The target was a 60S ribosomal protein from Opisthokonta.

Target sequence: MPKEIRDIKQFIEIARRKDARQARIKKVATKNGKTQTKFKLRCARYLYTLSVDDPDKAEKLQLGLPPGLEVAEITAKSKK

Starting antibody Fv, numbered sequentially along each chain: VH: EVQLVESGGGLVQPGGSLRLSCAASGFTFSDYFMSWVRQAPGKGLEWVSLISKSGSADYADSVKGRFIISRDNSKNTLYLQMNSLRAEDTAVYYCARVAEGDRMDVWGQGTTVTVSS VL: DIQLTQSPSFLSASVGDRVTITCRASQGSAFNRAWYQQKPGKAPKLLIYGDSYLQSGVPSRFSGSGSGTEFKLTISSLQPEDFATYYCQQDDFFSGFTFGQGTRLEIK

Structure prediction before any mutation:
């Protein structure tokens, strides 16, 4: 059911589709001690997942998500 | 009231340097990307640079290697260090706040830079 | 390199007219597209973002649309305060921001 996307350009194209409803964004620690950002995009048929290793690109991608898309950021601090 | 106020413009010789400042007020400065946009006399708008919330910078090709964007979140201030200035850098320089959707929703009044012998 | 070409570059119109300004990108689809208004001696003001979303405080006579490499700004009934220069803008995630050359809208 989930489809992994590795190309930021492809992810942007899917995010602009009319059937794209929601994006969820989560920062995940890697084994190297670096942070990876996961973008999960809910469309009509599939859940698309993009993993972005570059935190600068992740910041820029999050800023530019289409305005019609419901965006939620999931953080570790929210477990209370 | 959200405000951006640029300063530091002036007359400078080719090859010289200037540092522009943009003082922000009325919003949480650290939550926003910031940008510089310039406008040469009688010309259109030209994007110059963008800085992320975390300080990551992007530049237009025309200024890459000569200009340095930076921010001091403790002072609510955006900066543009301009080096190796050329006549074609003569413009009004605006700072702008960049909100979600890549929208430049708040602009300063601009500061004028003139590069002339 | 992405270039944005606005048409027309200059437009003379009367109060009450319907006007449309078109912006065409030289390449591909944009991440986001916007329209700005600028009056002489003033900073630009955001009107439309994401092709068709109206910025808060902007009159509803302004609207935007986009398809493919082309996007448009429409003013449904021109008012005296709408005489200004209009700029389109595109964000390409990889190339940064690009502005069109501008359209000057003057009173007939």

Every structure and every effect on binding described here was computed rather than measured.

In trial 1, the binder bearing heavy-chain Ser52Thr and light-chain Phe93Tyr was predicted to greatly underperform the starting design, which served as the template. Ser52, in CDR-H2, had hydrogen-bonded to target Glu59, while Phe93, in CDR-L3, had rested against target Ile8, Ile12, Lys57, Lys60 and Leu61. Each change added a little bulk at a close contact, but the variant could not be placed reliably and the cause was unclear.

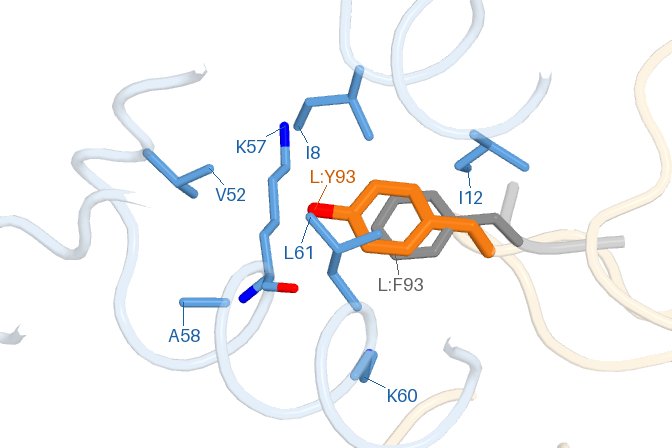
Light-chain Phe93Tyr near target Ile8, Ile12, Lys57 and Lys60, with the old side chain gray, the new one orange and target residues blue. The close-ups each come from a single predicted structure, whose polar contacts are dashed; the text follows the consensus of the predictions, so the two can differ.

Applied to the template in trial 2, heavy-chain Lys53Leu and light-chain Phe31Tyr strongly disfavored predicted binding. Lys53, in CDR-H2, had only grazed target Glu59, whereas Phe31, in CDR-L1, had covered target Ile12, Leu61 and Gly64. Losing a positive charge beside an acidic residue may have hurt, though no dependable model emerged to support that idea.

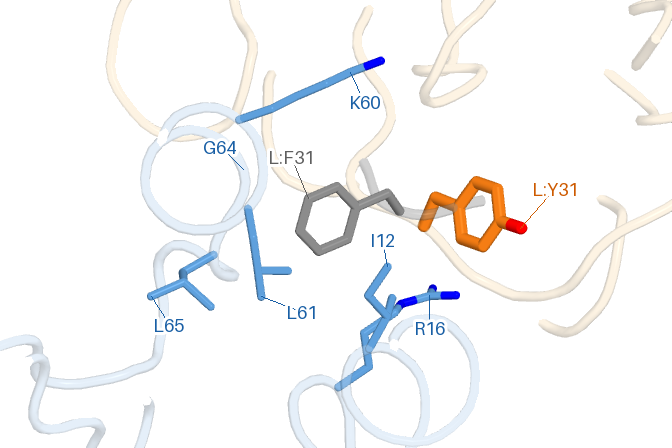
Light-chain Phe31Tyr, overlaid on the template's pose, near target Ile12, Leu61 and Gly64.

Honestly, the trial 3 mutant, with light-chain Asn32Asp and Phe94Leu, looked like a large step backward in the prediction. Asn32, in CDR-L1, had hydrogen-bonded to the backbone of target Gly64, and Phe94, in CDR-L3, had leaned on target Ile8. Aspartate cannot donate a hydrogen bond as asparagine does, which may have mattered, but the changes came together and the new binding geometry was uncertain.

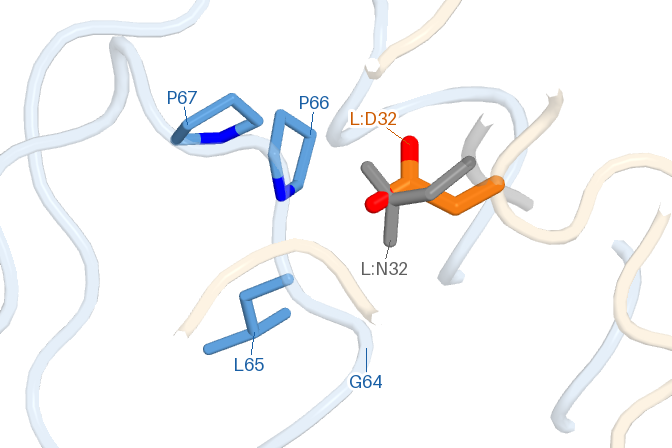
Light-chain Asn32Asp beside target Gly64 through Pro67.

In trial 4, the binder bearing heavy-chain Ser54Ile and light-chain Ser29Gly fell far below the template in predicted binding. Ser54, in CDR-H2, had held target Glu59 through backbone and side-chain hydrogen bonds, while Ser29, in CDR-L1, had hardly reached target Arg16. No convincing complex was found. One plausible cost was putting a branched hydrocarbon where the carboxylate had met a hydroxyl.

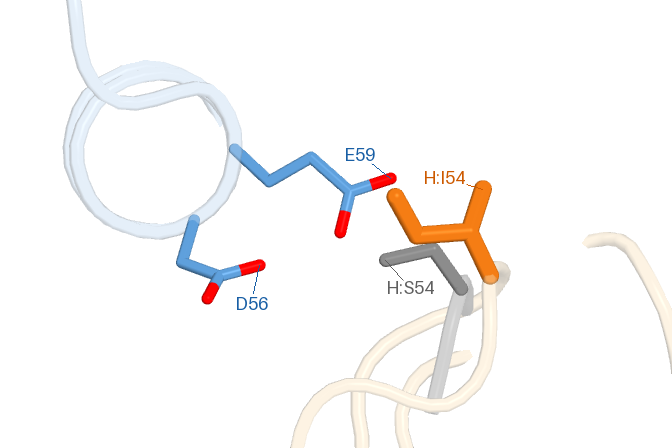
Heavy-chain Ser54Ile near target Asp56 and Glu59.

Applied in trial 5, heavy-chain Gly101Trp and light-chain Gly96Gln heavily disfavored modelled binding. Gly101, in CDR-H3, had bonded backbone to backbone with target Leu63, and Gly96, in CDR-L3, had brushed target Lys60. Replacing glycines with large residues could have crowded the interface or strained the loops, although the variant's placement was too uncertain to tell.

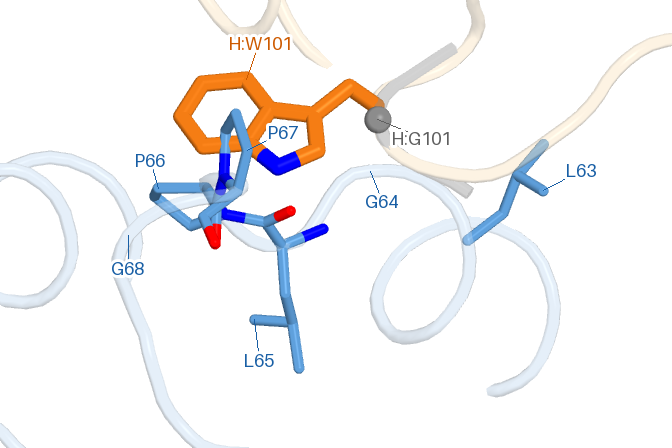
Heavy-chain Gly101Trp, overlaid on the template's pose, beside target Leu63 through Gly68.

The heavy-chain Phe33Asn mutant of trial 6 looked like a major predicted setback. This CDR-H1 ring had lain across Glu59, Lys60 and Leu63 on a target helix. A small polar amide probably could not cover the leucine and the hydrocarbon stems of the charged residues, and this change alone left the binder without a well-defined position.

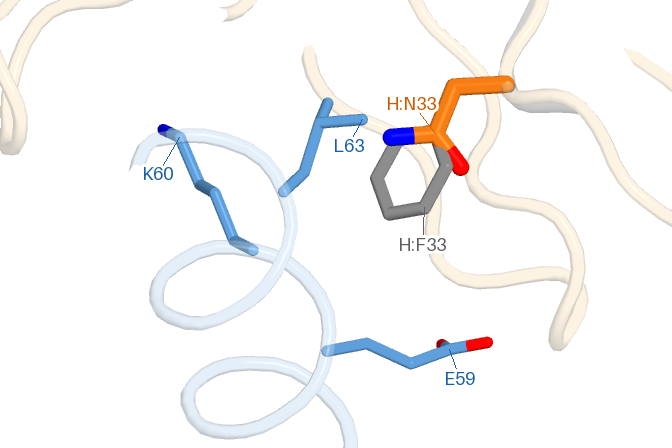
Heavy-chain Phe33Asn, overlaid on the template's pose, near target Glu59, Lys60 and Leu63.

In trial 7, the binder bearing heavy-chain Glu100Lys and light-chain Ala30Tyr was predicted to outperform the template by a wide margin. In CDR-L1, Tyr30 kept alanine's backbone hydrogen bond to target Arg16 and added side-chain bonding and packing there, as suits an aromatic ring beside arginine. Lys100, in CDR-H3, skimmed target Leu63 as glutamate had, and now also Leu69 and Val71.

Elsewhere, light-chain Ser29 settled against target Lys9, while target Arg16 lost both its salt bridge to light-chain Asp51 and its unfavorable closeness to light-chain Arg33. Neither change could be credited alone, and both entered the template.

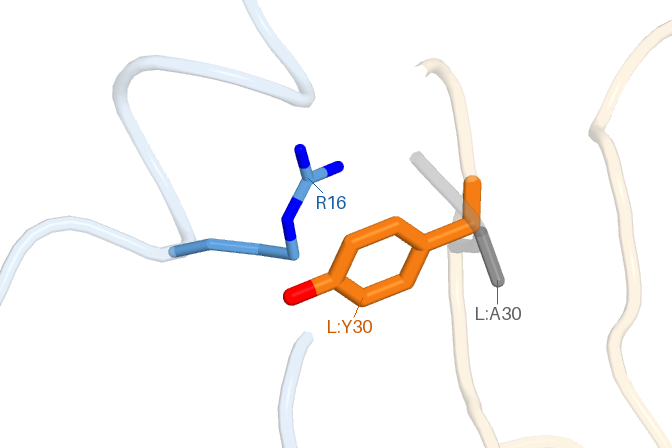
Light-chain Ala30Tyr beside target Arg16.

Applied to this new template in trial 8, heavy-chain Lys53Arg and light-chain Phe31Tyr were computed to be roughly binding-neutral. Arg53 kept a backbone hydrogen bond to target Glu59 and added a salt bridge. Tyr31 retained the ring's contacts, reached target Leu65 and hydrogen-bonded to the backbones of target Leu61 and Leu65. The cost of stripping water from polar groups may have offset these gains, as may the lost contact between light-chain Ser29 and target Lys9. Neither change was kept.

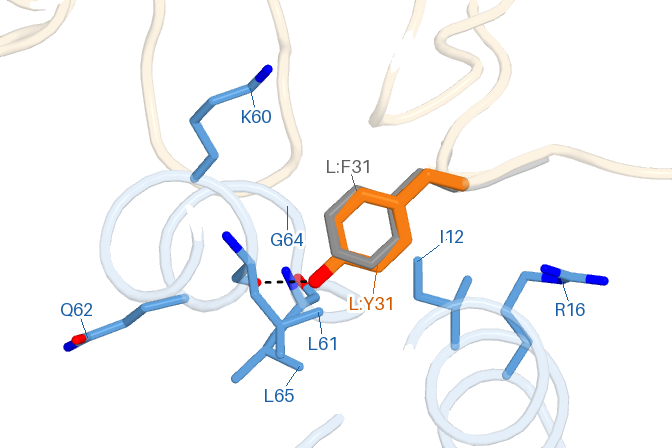
Light-chain Phe31Tyr among target Ile12, Leu61, Gly64 and Leu65.

The trial 9 mutant, with heavy-chain Phe33Tyr and light-chain Gly28Gln, looked like a long step backward in predicted binding. Tyr33 hydrogen-bonded to the backbones of target Glu59 and Lys60 but no longer packed against Lys60. Gln28, in CDR-L1, lost glycine's faint contact with target Arg16. Heavy-chain Lys53 also lost its bond to target Glu59, heavy-chain Ser56 its packing against target Asp56, and light-chain Ser29 its contact with target Lys9. Accommodating the hydroxyl may have shifted the binder, though that change was not isolated.

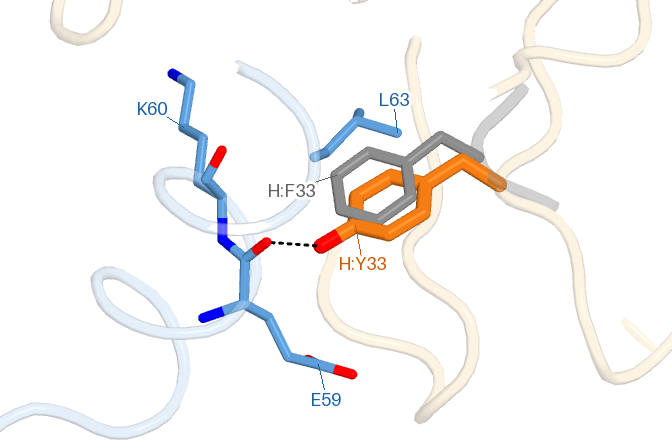
Heavy-chain Phe33Tyr near target Glu59, Lys60 and Leu63.

In trial 10, the binder bearing heavy-chain Phe33Gly and light-chain Tyr30Arg severely underperformed the template in the calculation. The changes removed the ring covering target Glu59, Lys60 and Leu63 and the ring against target Arg16. Arg30 might also have repelled that arginine, but there was no trustworthy arrangement to inspect.

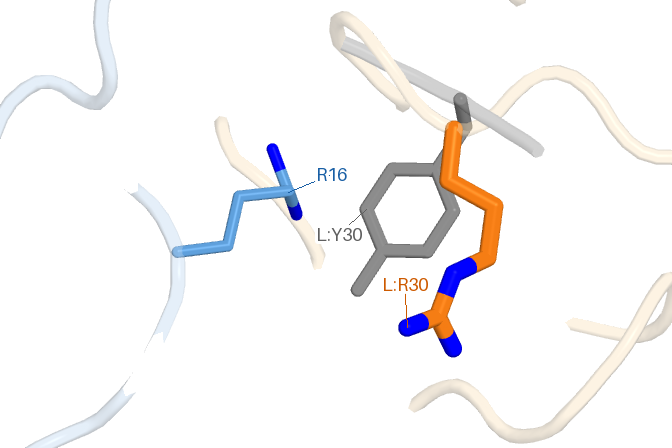
Light-chain Tyr30Arg beside target Arg16.

Applied in trial 11, light-chain Asp91Ser favored predicted binding and joined the template. Neither aspartate nor serine at this CDR-L3 position touched the target consistently, so the contacts did not explain the gain. Removing the charge may have acted indirectly on the loop.

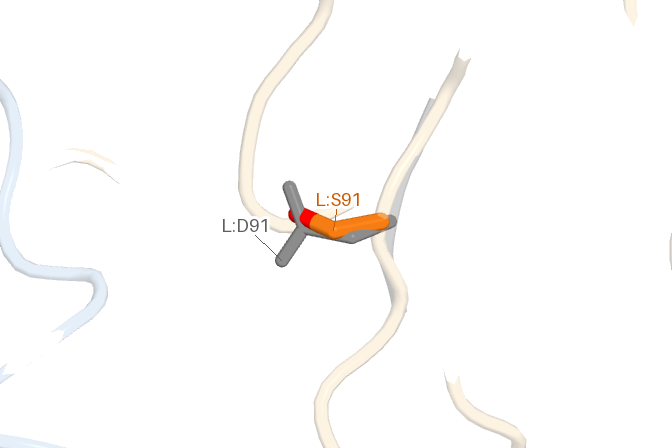
Light-chain Asp91Ser, with no target residue near enough to be drawn.

Honestly, the heavy-chain Phe33Gly mutant of trial 12 looked like a step backward in the model. Glycine gave up the ring's contacts with target Glu59, Lys60 and Leu63. Heavy-chain Ser52 packed against Glu59 in place of heavy-chain Lys53, and heavy-chain Ser56 lost its hydrogen bond to target Asp56. The ring seemed both to cover the helix and to help position CDR-H2.

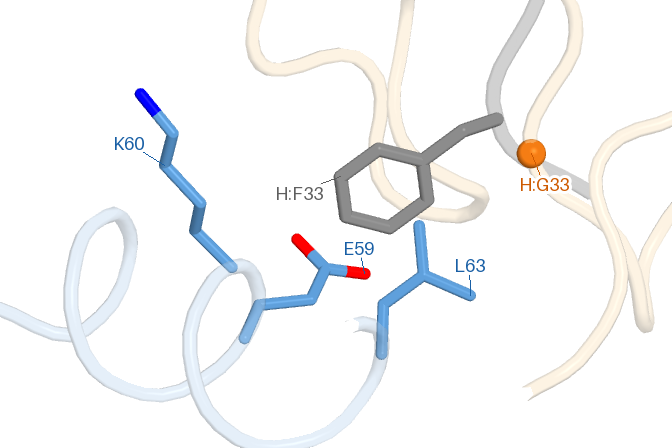
Heavy-chain Phe33Gly near target Glu59, Lys60 and Leu63.

In trial 13, the binder bearing light-chain Phe93Tyr was predicted to perform like the template, and the change was not adopted. Tyrosine stayed against target Ile8, Lys57 and Lys60 but lost Ile12, Leu61 and the backbone hydrogen bond to Lys60. This tolerance cast suspicion on heavy-chain Ser52Thr in trial 1, although the template had since changed.

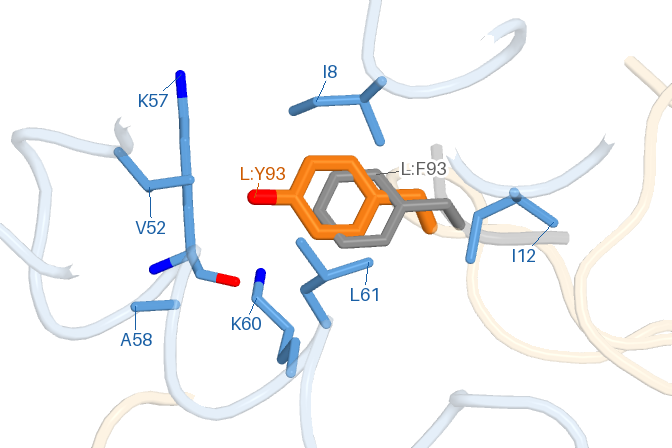
Light-chain Phe93Tyr near target Ile8, Ile12, Lys57 and Lys60.

Applied in trial 14, heavy-chain Val98Leu was about neutral for computed binding and was left out. Both hydrophobic residues at this CDR-H3 position only just reached target Leu63. The longer side chain gained no packing, and the bond from the heavy-chain Lys53 backbone to target Glu59 disappeared without evident cost.

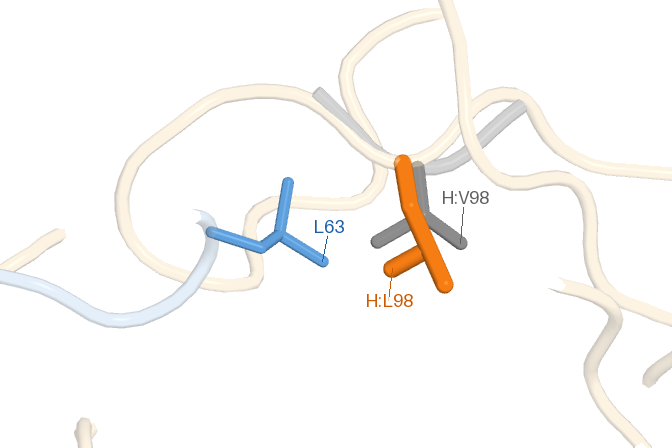
Heavy-chain Val98Leu near target Leu63.

The heavy-chain Ser52Asp mutant of trial 15 looked like a large loss in predicted binding. A hydroxyl bonded to target Glu59 became a negative charge close to both target Asp56 and Glu59. The neighboring heavy-chain Lys53 and Ser54 also lost their hydrogen bonds to Glu59, suggesting that repulsion disrupted the loop's hold on this acidic patch.

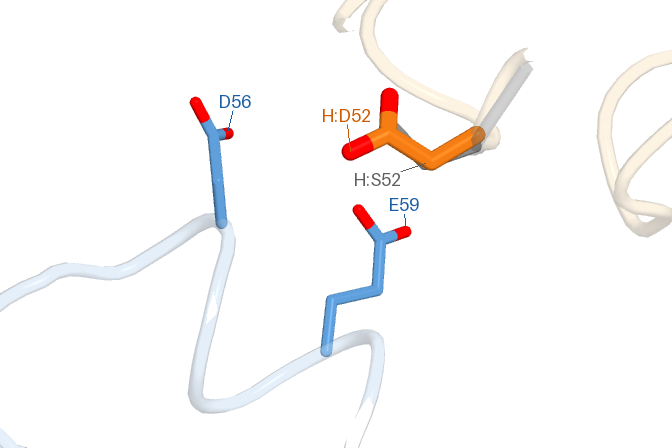
Heavy-chain Ser52Asp near target Asp56 and Glu59.

In trial 16, the binder bearing heavy-chain Gly101Asn and light-chain Phe94Ile outperformed the template in the prediction, and both changes were kept. Asn101 preserved the backbone bond to target Leu63, added a hydrogen bond to the backbone of target Leu65 and rested against target Pro67. Ile94 gave up phenylalanine's packing against target Ile8 and merely grazed Lys9.

Light-chain Phe93 lost its contact with target Ile12 and its bond to Lys60, and heavy-chain Lys53 stopped packing against target Glu59. A compact amide suited to the target's exposed backbone may have outweighed these losses, but neither change was tested alone.

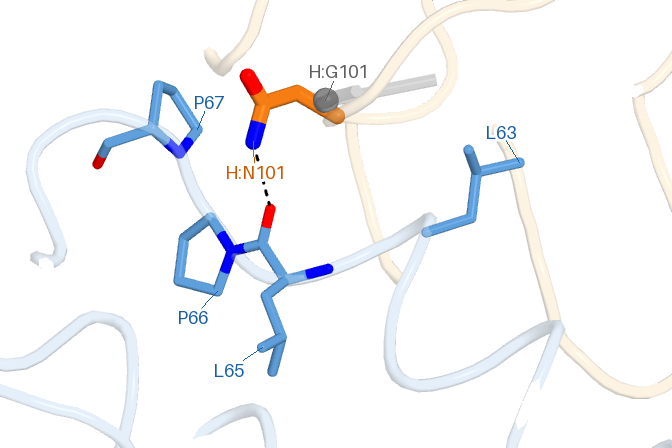
Heavy-chain Gly101Asn near target Leu63, Leu65 and Pro67.

The best design overall carried heavy-chain Glu100Lys and Gly101Asn with light-chain Ala30Tyr, Asp91Ser and Phe94Ile, and was predicted to bind far better than the start.

Final sequence: VH: EVQLVESGGGLVQPGGSLRLSCAASGFTFSDYFMSWVRQAPGKGLEWVSLISKSGSADYADSVKGRFIISRDNSKNTLYLQMNSLRAEDTAVYYCARVAKNDRMDVWGQGTTVTVSS VL: DIQLTQSPSFLSASVGDRVTITCRASQGSYFNRAWYQQKPGKAPKLLIYGDSYLQSGVPSRFSGSGSGTEFKLTISSLQPEDFATYYCQQSDFISGFTFGQGTRLEIK

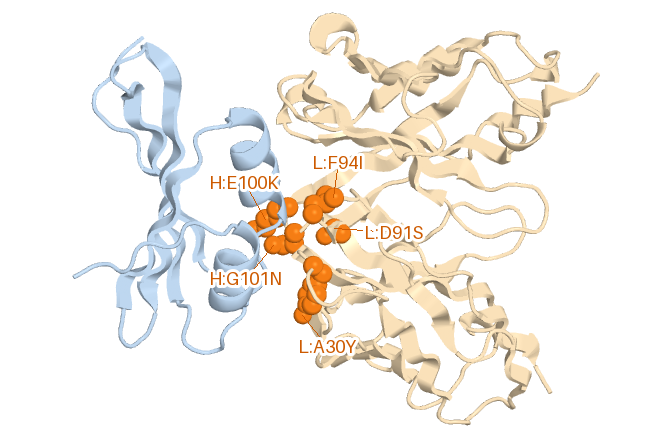
The final complex, with the target pale blue, the binder pale orange and side chains that differ from the start as orange spheres.

The predictions favored phenylalanine at heavy-chain position 33, across target Glu59, Lys60 and Leu63. Beside it, the small hydroxyls of heavy-chain Ser52, Ser54 and Ser56 suited target Asp56 and Glu59, while heavy-chain Asp58, never varied, paired with target Lys60. Light-chain aromatics carried much of the rest: Tyr30 against target Arg16, Phe31 and Phe93 around target Ile8, and the unvaried Tyr49 and Tyr53 on target Pro67. Amides at light-chain position 32 and heavy-chain position 101 bonded to the target backbone at Gly64 and Leu65.

Serine was preferred to aspartate at light-chain position 91, whereas the other retained changes were supported only as pairs. The predictions argued against negative charge at heavy-chain position 52, against removing the heavy-chain Phe33 ring and, less certainly, against bulky hydrophobic residues at heavy-chain positions 54 and 101. Extra hydrogen bonds alone did not guarantee better predicted binding.